The nanobody in this design run covered a largely hydrophobic patch on a response regulator from Gammaproteobacteria, made up of one face of a helix and a neighbouring loop. All structures and binding effects described here were predicted by computer, and none was measured in a laboratory.

Target sequence: MATLLLADDDAIVRYALALLLRSNGYHVLEAPSNDAALALVKENPDAIITDVNMPGMTALEILEELKKTNPDIGIIALSGGAMHQRPGLAESFAETGAANRVLQKPIRNEVLLQEVEAVLSGD

Starting nanobody: QVQLVETGGGLVQPGGSLRLSCTASGFTLSDYLMTWYRQAPGKQRELVAVILGDGGSTNYTDSVRGRFTISRDNTKNMVYLQMNSLKPEDTAVYYCNVLWGPSWGQGTQVTVSS

Backbone model:
Amino acid sequence: MATLLLADDDAIVRYALALLLRSNGYHVLEAPSNDAALALVKENPDAIITDVNMPGMTALEILEELKKTNPDIGIIALSGGAMHQRPGLAESFAETGAANRVLQKPIRNEVLLQEVEAVLSGD
Amino acid sequence: QVQLVETGGGLVQPGGSLRLSCTASGFTLSDYLMTWYRQAPGKQRELVAVILGDGGSTNYTDSVRGRFTISRDNTKNMVYLQMNSLKPEDTAVYYCNVLWGPSWGQGTQVTVSS
């Protein structure tokens, strides 16, 4: 059973997404903040799904910290808008190579599950 | 254009019932996880209920479990919230949404008062 770390500060979204993932056979560690995500990454999750809009730390900052802690962990970044509307974010992902996937909301359930499986398999 | 329209709110006595409806246009509800949430004045949004696209998997916040039932009719592209045994603390604007929807509807007001 793969373990996913889910980081999103919106309690409604985090709860609903965790329900989807658990219903599809994943163990889910929930992080309501970047600080919680960085603490939970020590549980060695198989992949991370993170919202890029969490307060206190930008997506760039959390990717850099995750890269220091676990350079091989698969990362799926969820964007509430087009990536090009966030100058520096797309460039940071390209420069670091830390985010394996960037998905623009809203995302179909089937697409999210396909991308999780791809990240877990190393594709 | 993706739109969600909530209807069915109103003024009701404690112990009463209401059925909320959510009509989707511009997308297929069965492809998405659907939620109902509510917001009372001066309070944070509260998740009320969630239903997976298959229509069989649901969950509820503890304060409404046993009183509220979420359901969906994928042939009509609609989601419902049956609300029974209503209490004054259920007073709020109720919203439906797809998970990660880019915009929310205007919501529907539910007021539970003597």

Residues are numbered sequentially along each chain, without an antibody numbering scheme. At the start, the binder's framework and CDR2 lay along the target's helix at Ile12, Tyr15, Leu19 and Leu20. CDR1 met the loop around the target's Arg108, and CDR3 reached between helix and loop.

## Round 1: positions 32, 99 and 100

With Tyr32→Phe, Leu99→Gly and Trp100→Leu adopted, the target was predicted to be held more tightly. Phe32 kept the tyrosine's contacts with the target's Ile107 and Arg108 and added Pro106. Gly99 gave up hydrophobic contacts but made a backbone hydrogen bond to Ile107, while Leu100 settled against the helix at Val13, Ala16 and Leu17. A slimmer CDR3 may have fitted better, though no replacement was tested alone. All three were carried forward.

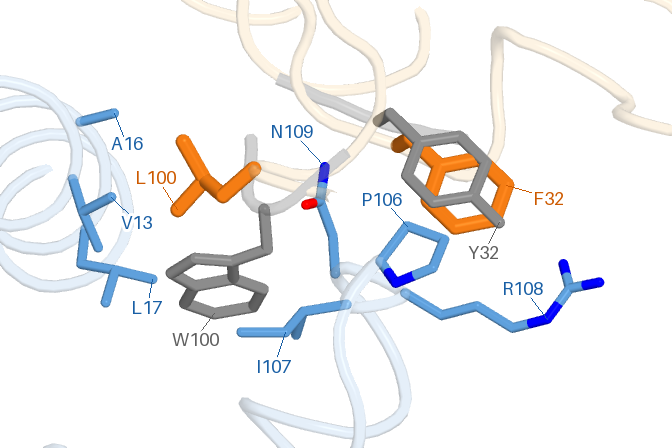
Trp100→Leu and Tyr32→Phe near the target's Val13, Leu17 and Pro106 to Asn109, with old side chains gray, new ones orange and target residues blue. Each close-up shows one of several predicted models, with close polar atoms joined by dashes; the description keeps to bonds found in a majority of the models.

## Round 2: positions 32 and 101

When the binder underwent Phe32→Asn and Gly101→Arg, its complex was predicted to form far less readily, and no reliable pose emerged. Asparagine removed the ring resting on the target's loop, and arginine put a long, positive side chain where glycine had grazed the target's Lys105. Either could have been responsible, and both were dropped.

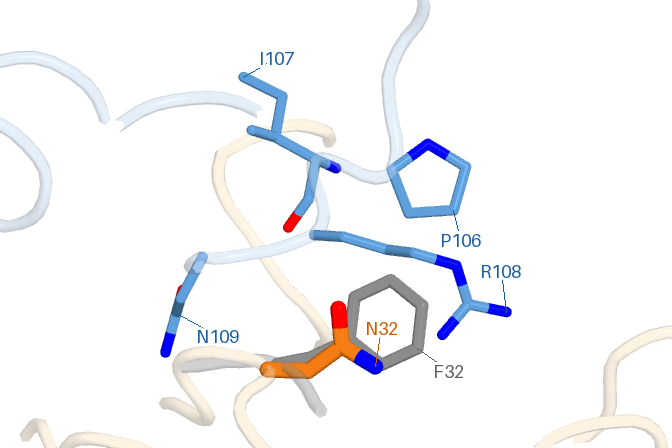
Phe32→Asn laid onto the earlier pose, beside the target's Pro106 to Asn109.

## Round 3: positions 53, 57 and 99

Carrying Gly53→Arg, Ser57→Ala and Gly99→Ala, the binder was expected to bind less readily. Neither Arg53 nor Ala57 found a lasting partner. Ala99 only brushed the target's Ala16, and the backbone hydrogen bond to Ile107 disappeared. Glycine may have suited that spot better, but the three effects could not be separated. The round 1 design stayed.

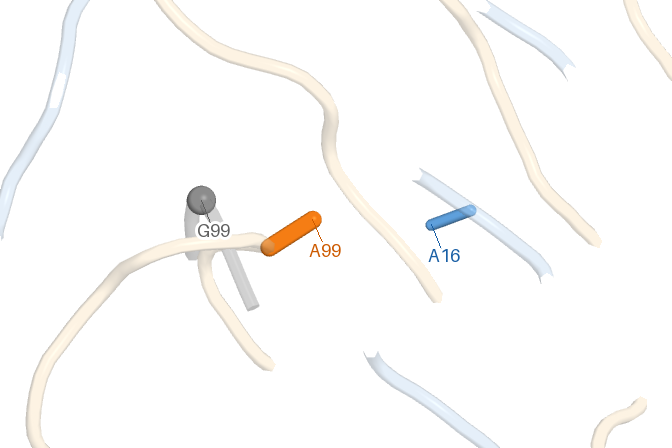
Gly99→Ala near the target's Ala16, with the old binder laid onto the new pose.

## Round 4: positions 29, 32 and 100

Leu29→Phe, Phe32→Tyr and Leu100→Trp together severely impaired predicted binding, leaving no trustworthy pose. Tyr32 and Trp100 had both contacted the target in the starting design, so suspicion fell partly on Phe29. Leu29 had made no steady contact, and a ring there might have distorted CDR1. None was kept.

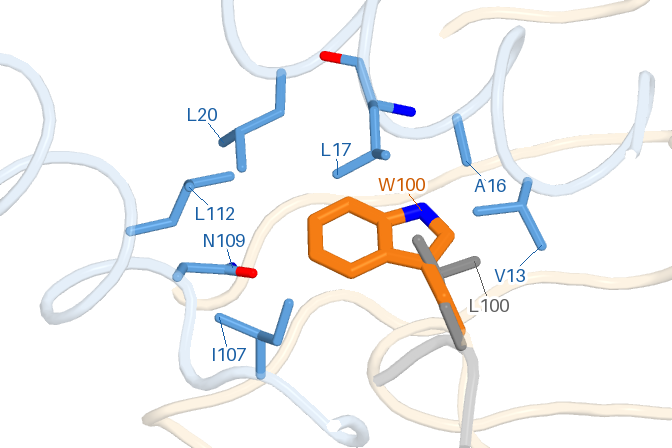
Leu100→Trp with the target's Val13, Ala16, Leu17, Leu20 and Ile107.

## Round 5: position 100

Against the target, the Leu100→Gln variant was predicted to perform on par with the best design so far. Glutamine left the target's Val13 and Ala16 for Lys105, Pro106 and Ile107, hydrogen bonding to the Ile107 backbone while the binder's Gly99 lost its own bond there. Polar contact apparently made up for hydrophobic contact. Leucine stayed.

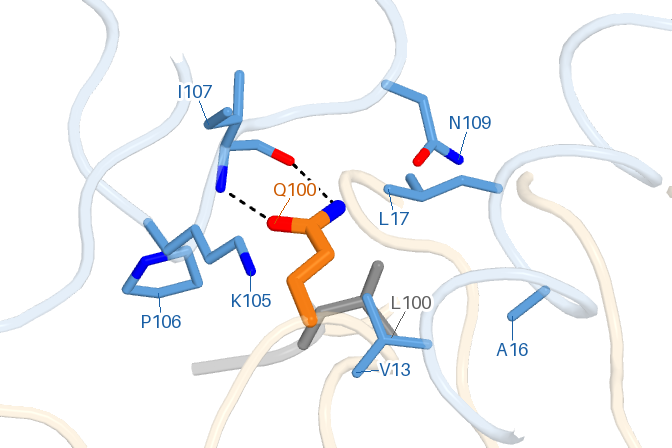
Leu100→Gln between the target's Val13, Ala16 and Leu17 and its Lys105 to Ile107.

## Round 6: positions 59 and 100

In the model, Asn59→Arg and Leu100→Asp made the binder stickier toward the target. Arg59 kept contact with the target's Leu19 but lost asparagine's hydrogen bond to Tyr15. Asp100 touched Leu17 and Pro106 and took over the bond to the Ile107 backbone. Elsewhere, the binder's Arg45 formed a salt bridge with the target's Asp10. Similar changes had brought no gain in round 5, so the contacts did not fully explain this one. Both replacements were kept.

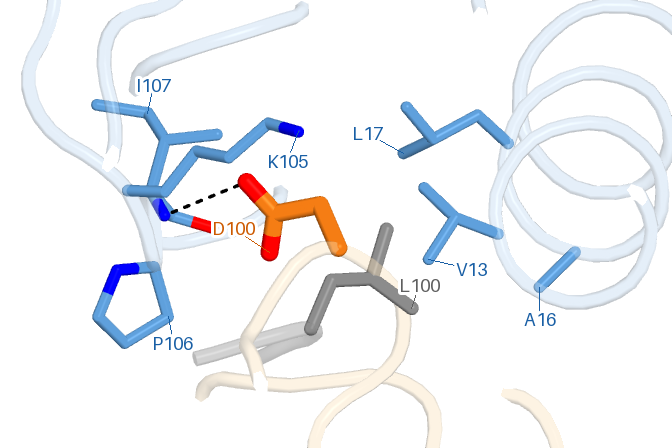
Leu100→Asp with the target's Val13, Ala16, Leu17 and Lys105 to Ile107.

## Round 7: position 100

With Asp100→Gln in place, the target was expected to be held about equally tightly. Glutamine preserved the bond to the target's Ile107 backbone, lost Leu17 and added a backbone hydrogen bond with Lys105. A negative charge therefore seemed unnecessary here. Aspartate remained.

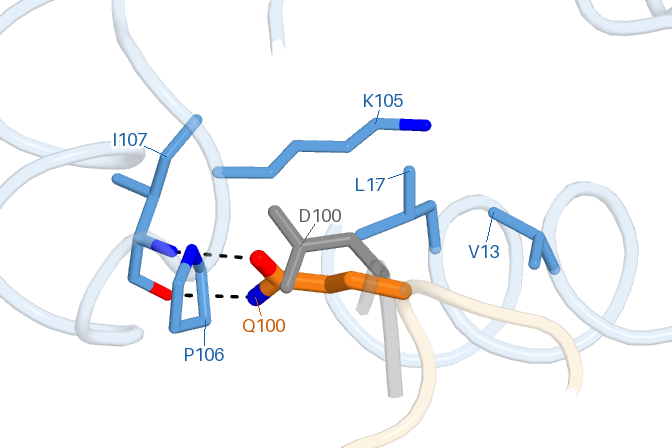
Asp100→Gln beside the target's Lys105, Pro106 and Ile107.

## Round 8: positions 35 and 101

After Thr35→His and Gly101→Ile, the complex was computed to form much less readily, with no dependable pose. Thr35 had lightly touched the target's Ile12 and Ala16, and Gly101 its Val13 and Pro106. Larger side chains may have crowded either site. Both were discarded.

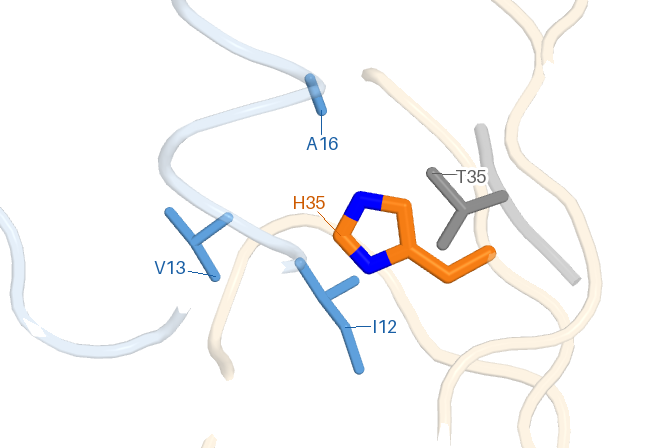
Thr35→His near the target's Ile12, Val13 and Ala16.

## Round 9: positions 33, 56 and 101

Given Leu33→Ser, Gly56→Ser and Gly101→Glu, the binder was predicted to bind more readily. Ser33 gave up leucine's contacts with the target's Ala16 and Leu20 and hydrogen bonded to Asn109. The binder's Gly53 also bonded to Asn109, and its Thr35 and Val50 met Ile12 and Ala16, suggesting closer seating on the helix. Ser56 made no steady contact, and Glu101 sat near the target's like-charged Asp10, hardly an obvious benefit. The three went forward together.

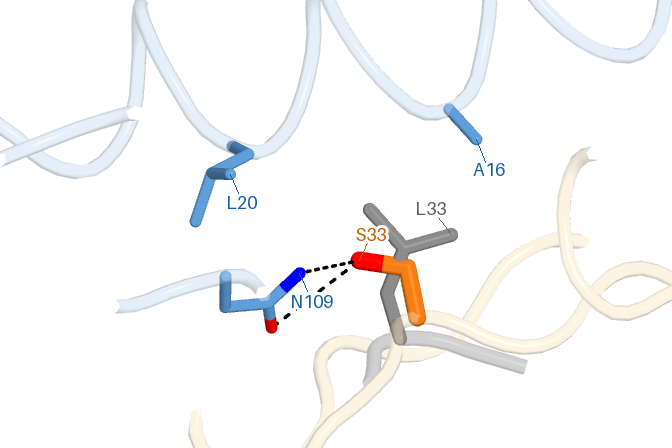
Leu33→Ser with the target's Ala16, Leu20 and Asn109.

## Round 10: positions 59, 100 and 101

Arg59→Leu, Asp100→Phe and Glu101→His impaired binding in the prediction. Arg59 had by now gained a hydrogen bond to the target's Tyr15, which leucine could not make. Phe100 turned from Lys105 and Pro106 toward Ala16, Leu17 and Leu20, and His101 took its place by the loop. The binder's Gly53 lost its bond to Asn109, and the new hydrophobic contacts apparently did not compensate. The round 9 design stayed.

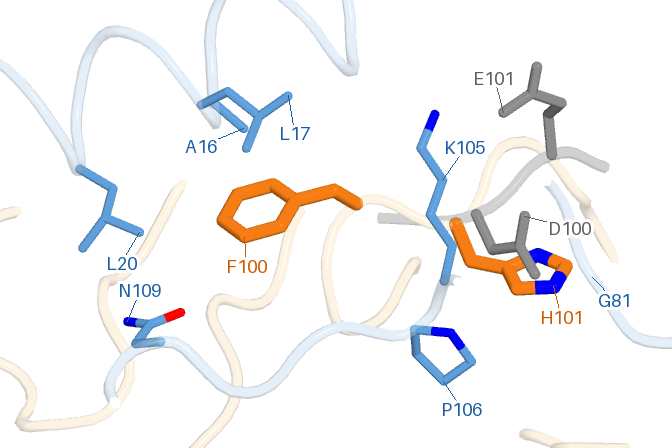
Asp100→Phe and Glu101→His near the target's Ala16, Leu17, Leu20, Lys105 and Pro106, with the old binder laid onto the new pose.

## Round 11: positions 31, 32 and 59

The variant with Asp31→Asn, Phe32→Tyr and Arg59→Lys was predicted to roughly match the best design so far. Asn31 lost the salt bridge to the target's Arg108 but bonded to the Glu110 backbone. Tyr32 covered the same loop residues as phenylalanine, and Lys59 still lay against Tyr15 and Leu19, without the hydrogen bond. These conservative replacements seemed tolerable but were not adopted.

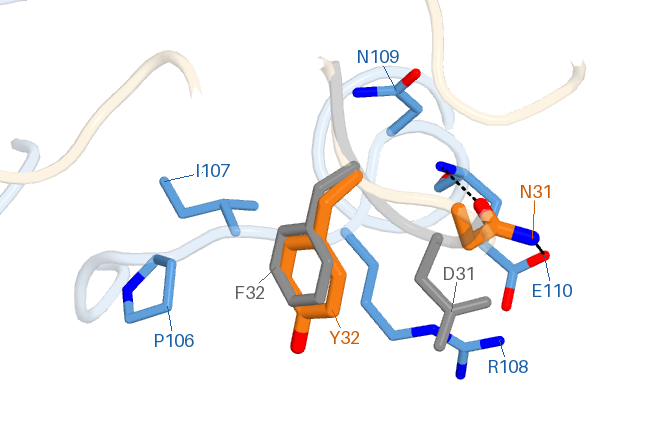
Phe32→Tyr and Asp31→Asn along the target's Pro106 to Glu110.

## Round 12: position 33

Ser33→Gln left the modelled binder far less sticky. Glutamine reached the target's Ala16 and bonded to its backbone, but backbone hydrogen bonds from the binder's Gly53 to Asn109 and Tyr60 to Tyr15 vanished. A long polar side chain against this hydrophobic helix face probably disturbed the seating of CDR2. Serine stayed.

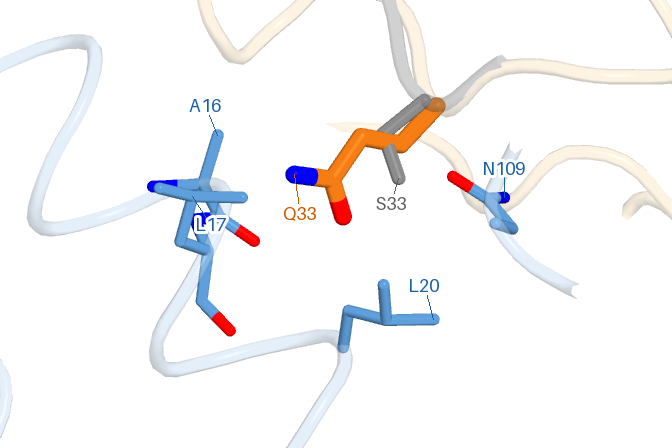
Ser33→Gln with the target's Ala16, Leu17, Leu20 and Asn109.

## Round 13: positions 31, 33 and 101

With Asp31→Ser, Ser33→Ile and Glu101→Asp, the predicted hold on the target was weaker. Ser31 could not form the salt bridge with the target's Arg108, and Asp101 moved against Lys105 and Pro106. Ile33 restored leucine-like contacts with Ala16 and Leu20, but the binder's Gly53 and Arg59 lost their bonds to Asn109 and Tyr15. Bulk at position 33 may again have contributed. None was retained.

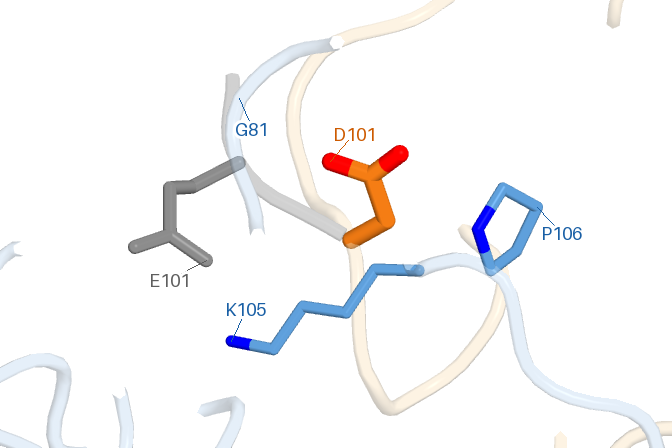
Glu101→Asp near the target's Gly81, Lys105 and Pro106, with the old binder laid onto the new pose.

## Round 14: positions 31 and 100

Once the binder took on Asp31→Ser and Asp100→Trp, its complex was expected to form far less readily. Tryptophan made extensive contact, from the target's Ala16, Leu17 and Leu20 across to Ile107 and Asn109. However, the Arg108 salt bridge went, as did the backbone bonds from the binder's Gly53 and Tyr60. The large ring may have wedged the surfaces apart. Both replacements were dropped.

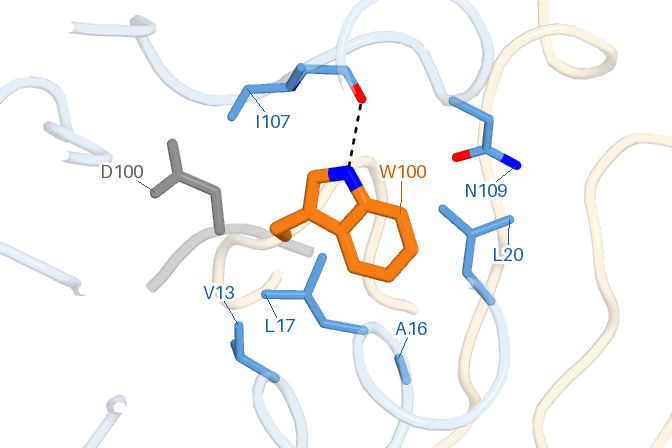
Asp100→Trp among the target's Ala16, Leu17, Leu20, Ile107 and Asn109, with the old binder laid onto the new pose.

## Round 15: positions 35, 98 and 102

Bearing Thr35→Asp, Val98→Ile and Pro102→Gly, the binder was predicted to bind much less readily and had no convincing pose. Aspartate put a charge where threonine had met the target's hydrophobic Ile12, isoleucine enlarged the side chain facing Pro106, and glycine may have loosened CDR3. The cause remained unresolved, and none was kept.

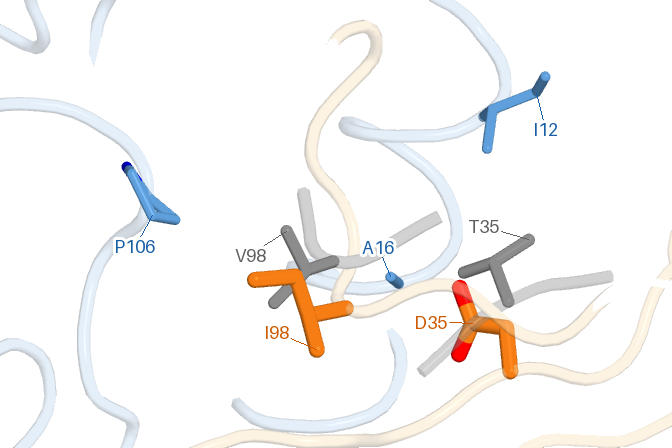
Thr35→Asp and Val98→Ile with the target's Ile12, Ala16 and Pro106.

## Round 16: positions 32, 59 and 100

Phe32→Gly, Arg59→His and Asp100→Glu greatly impaired computed binding. The binder adopted a different pose, in which none of the three positions steadily touched the target. Losing the ring against the target's Pro106, Ile107 and Arg108 was a plausible cause, as in round 2, though it was not isolated. The set was discarded.

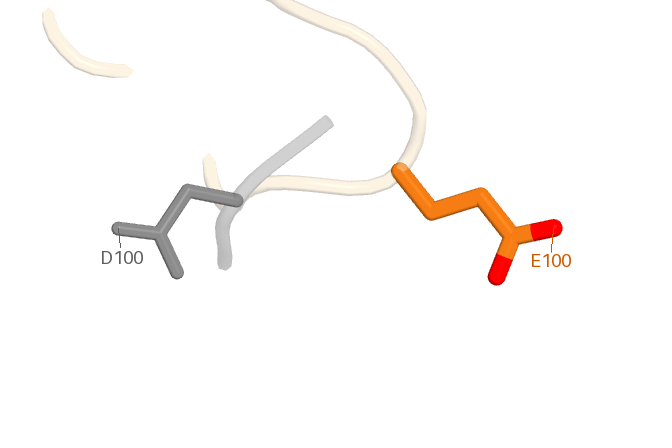
Asp100→Glu with the old binder laid onto the new pose and no target residue close enough to draw.

## Round 17: positions 31, 35 and 101

The Asp31→Asn, Thr35→Ser and Glu101→Phe variant performed far worse in the prediction than the best design so far, yielding no reliable pose. Asn31 had been tolerated in round 11. That pointed toward the methyl group lost beside the target's Ile12, or the ring introduced near its Asp10. All three were dropped.

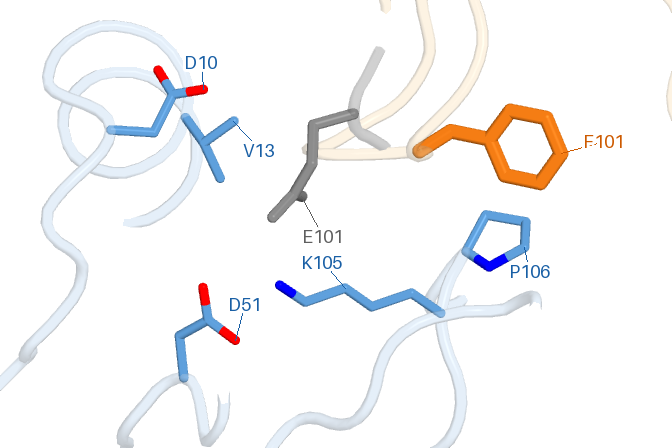
Glu101→Phe near the target's Asp10, Val13, Asp51, Lys105 and Pro106.

## Round 18: position 34

Met34→Val rendered the binder stickier in the model. Neither side chain steadily touched the target, although the binder's Asp100 gained a hydrogen bond to the backbone of the target's Gly81. The effect was presumably indirect, perhaps through the internal packing that supports the binding loops. Valine was carried forward.

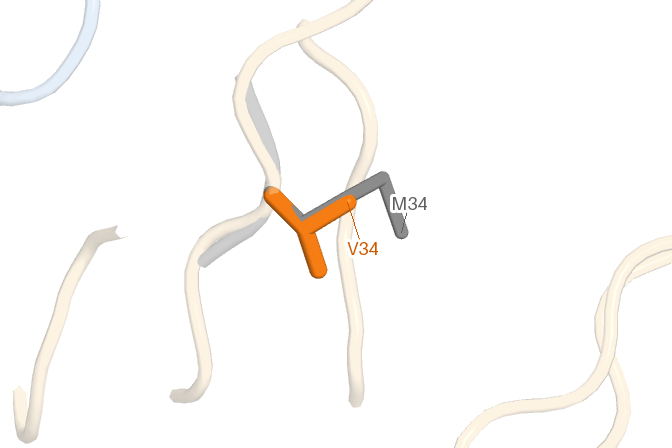
Met34→Val, with no target residue close enough to draw.

## Round 19: position 98

With Val98→Ala adopted, the target was predicted to be held more weakly. Alanine no longer reached the target's Pro106. The binder's Asp100 gained contacts with Leu17 and Ile107, but the Arg108 salt bridge and hydrogen bonds to Asn109 and Ser23 were lost. Valine seemed to brace the wider interface, and it stayed.

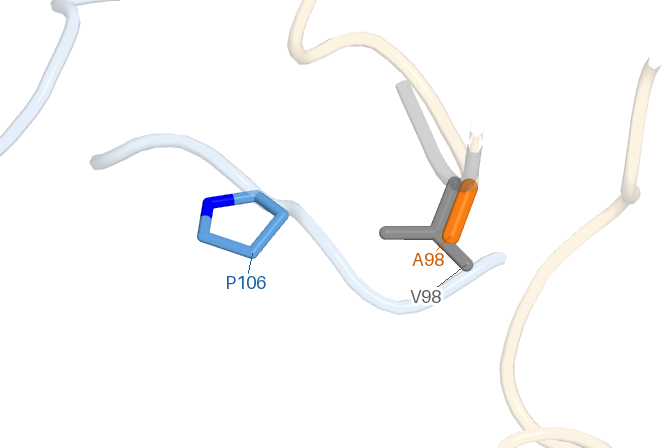
Val98→Ala beside the target's Pro106.

## What the predictions favor

The best design overall came from round 18, with a confidently modelled interface and far better predicted binding than the start. It carried Tyr32→Phe, Leu33→Ser, Met34→Val, Gly56→Ser, Asn59→Arg, Leu99→Gly, Trp100→Asp and Gly101→Glu.

Final nanobody: QVQLVETGGGLVQPGGSLRLSCTASGFTLSDFSVTWYRQAPGKQRELVAVILGDGSSTRYTDSVRGRFTISRDNTKNMVYLQMNSLKPEDTAVYYCNVGDEPSWGQGTQVTVSS

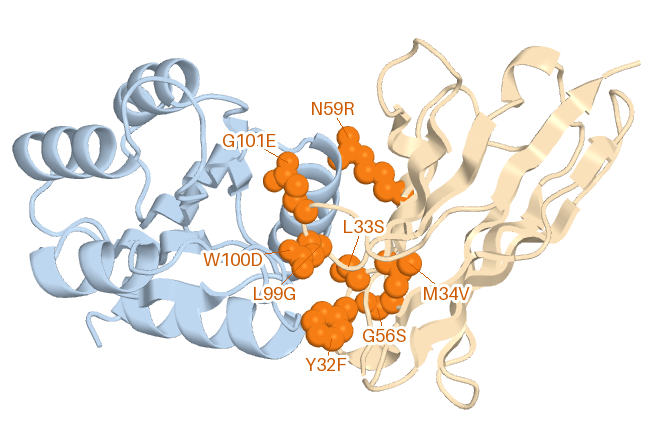
The whole final complex, with the target pale blue, the binder pale orange and side chains that differ from the start as orange spheres.

Along the target's helix, the predictions favored Thr35, Tyr37 and Leu47 around Ile12, with Val50, Leu52 and a long side chain at 59 covering Tyr15 through Leu20. At the target's loop, they favored an aromatic ring at 32 and valine at 98 against Pro106, with a small serine at 33 bonding to Asn109. Salt bridges from the binder's Asp31 to Arg108 and Arg45 to Asp10 flanked these contacts, though the first appeared replaceable. Behind the interface, valine at 34 was preferred to methionine.

Position 100 accepted leucine, glutamine or aspartate, and the best design paired it with glycine at 99. The clearest things to avoid were glutamine at 33 and alanine at 98. Combined replacements also cautioned against removing the ring at 32, changing Thr35, placing large rings at 100, or putting bulky hydrophobic or positive side chains at 101.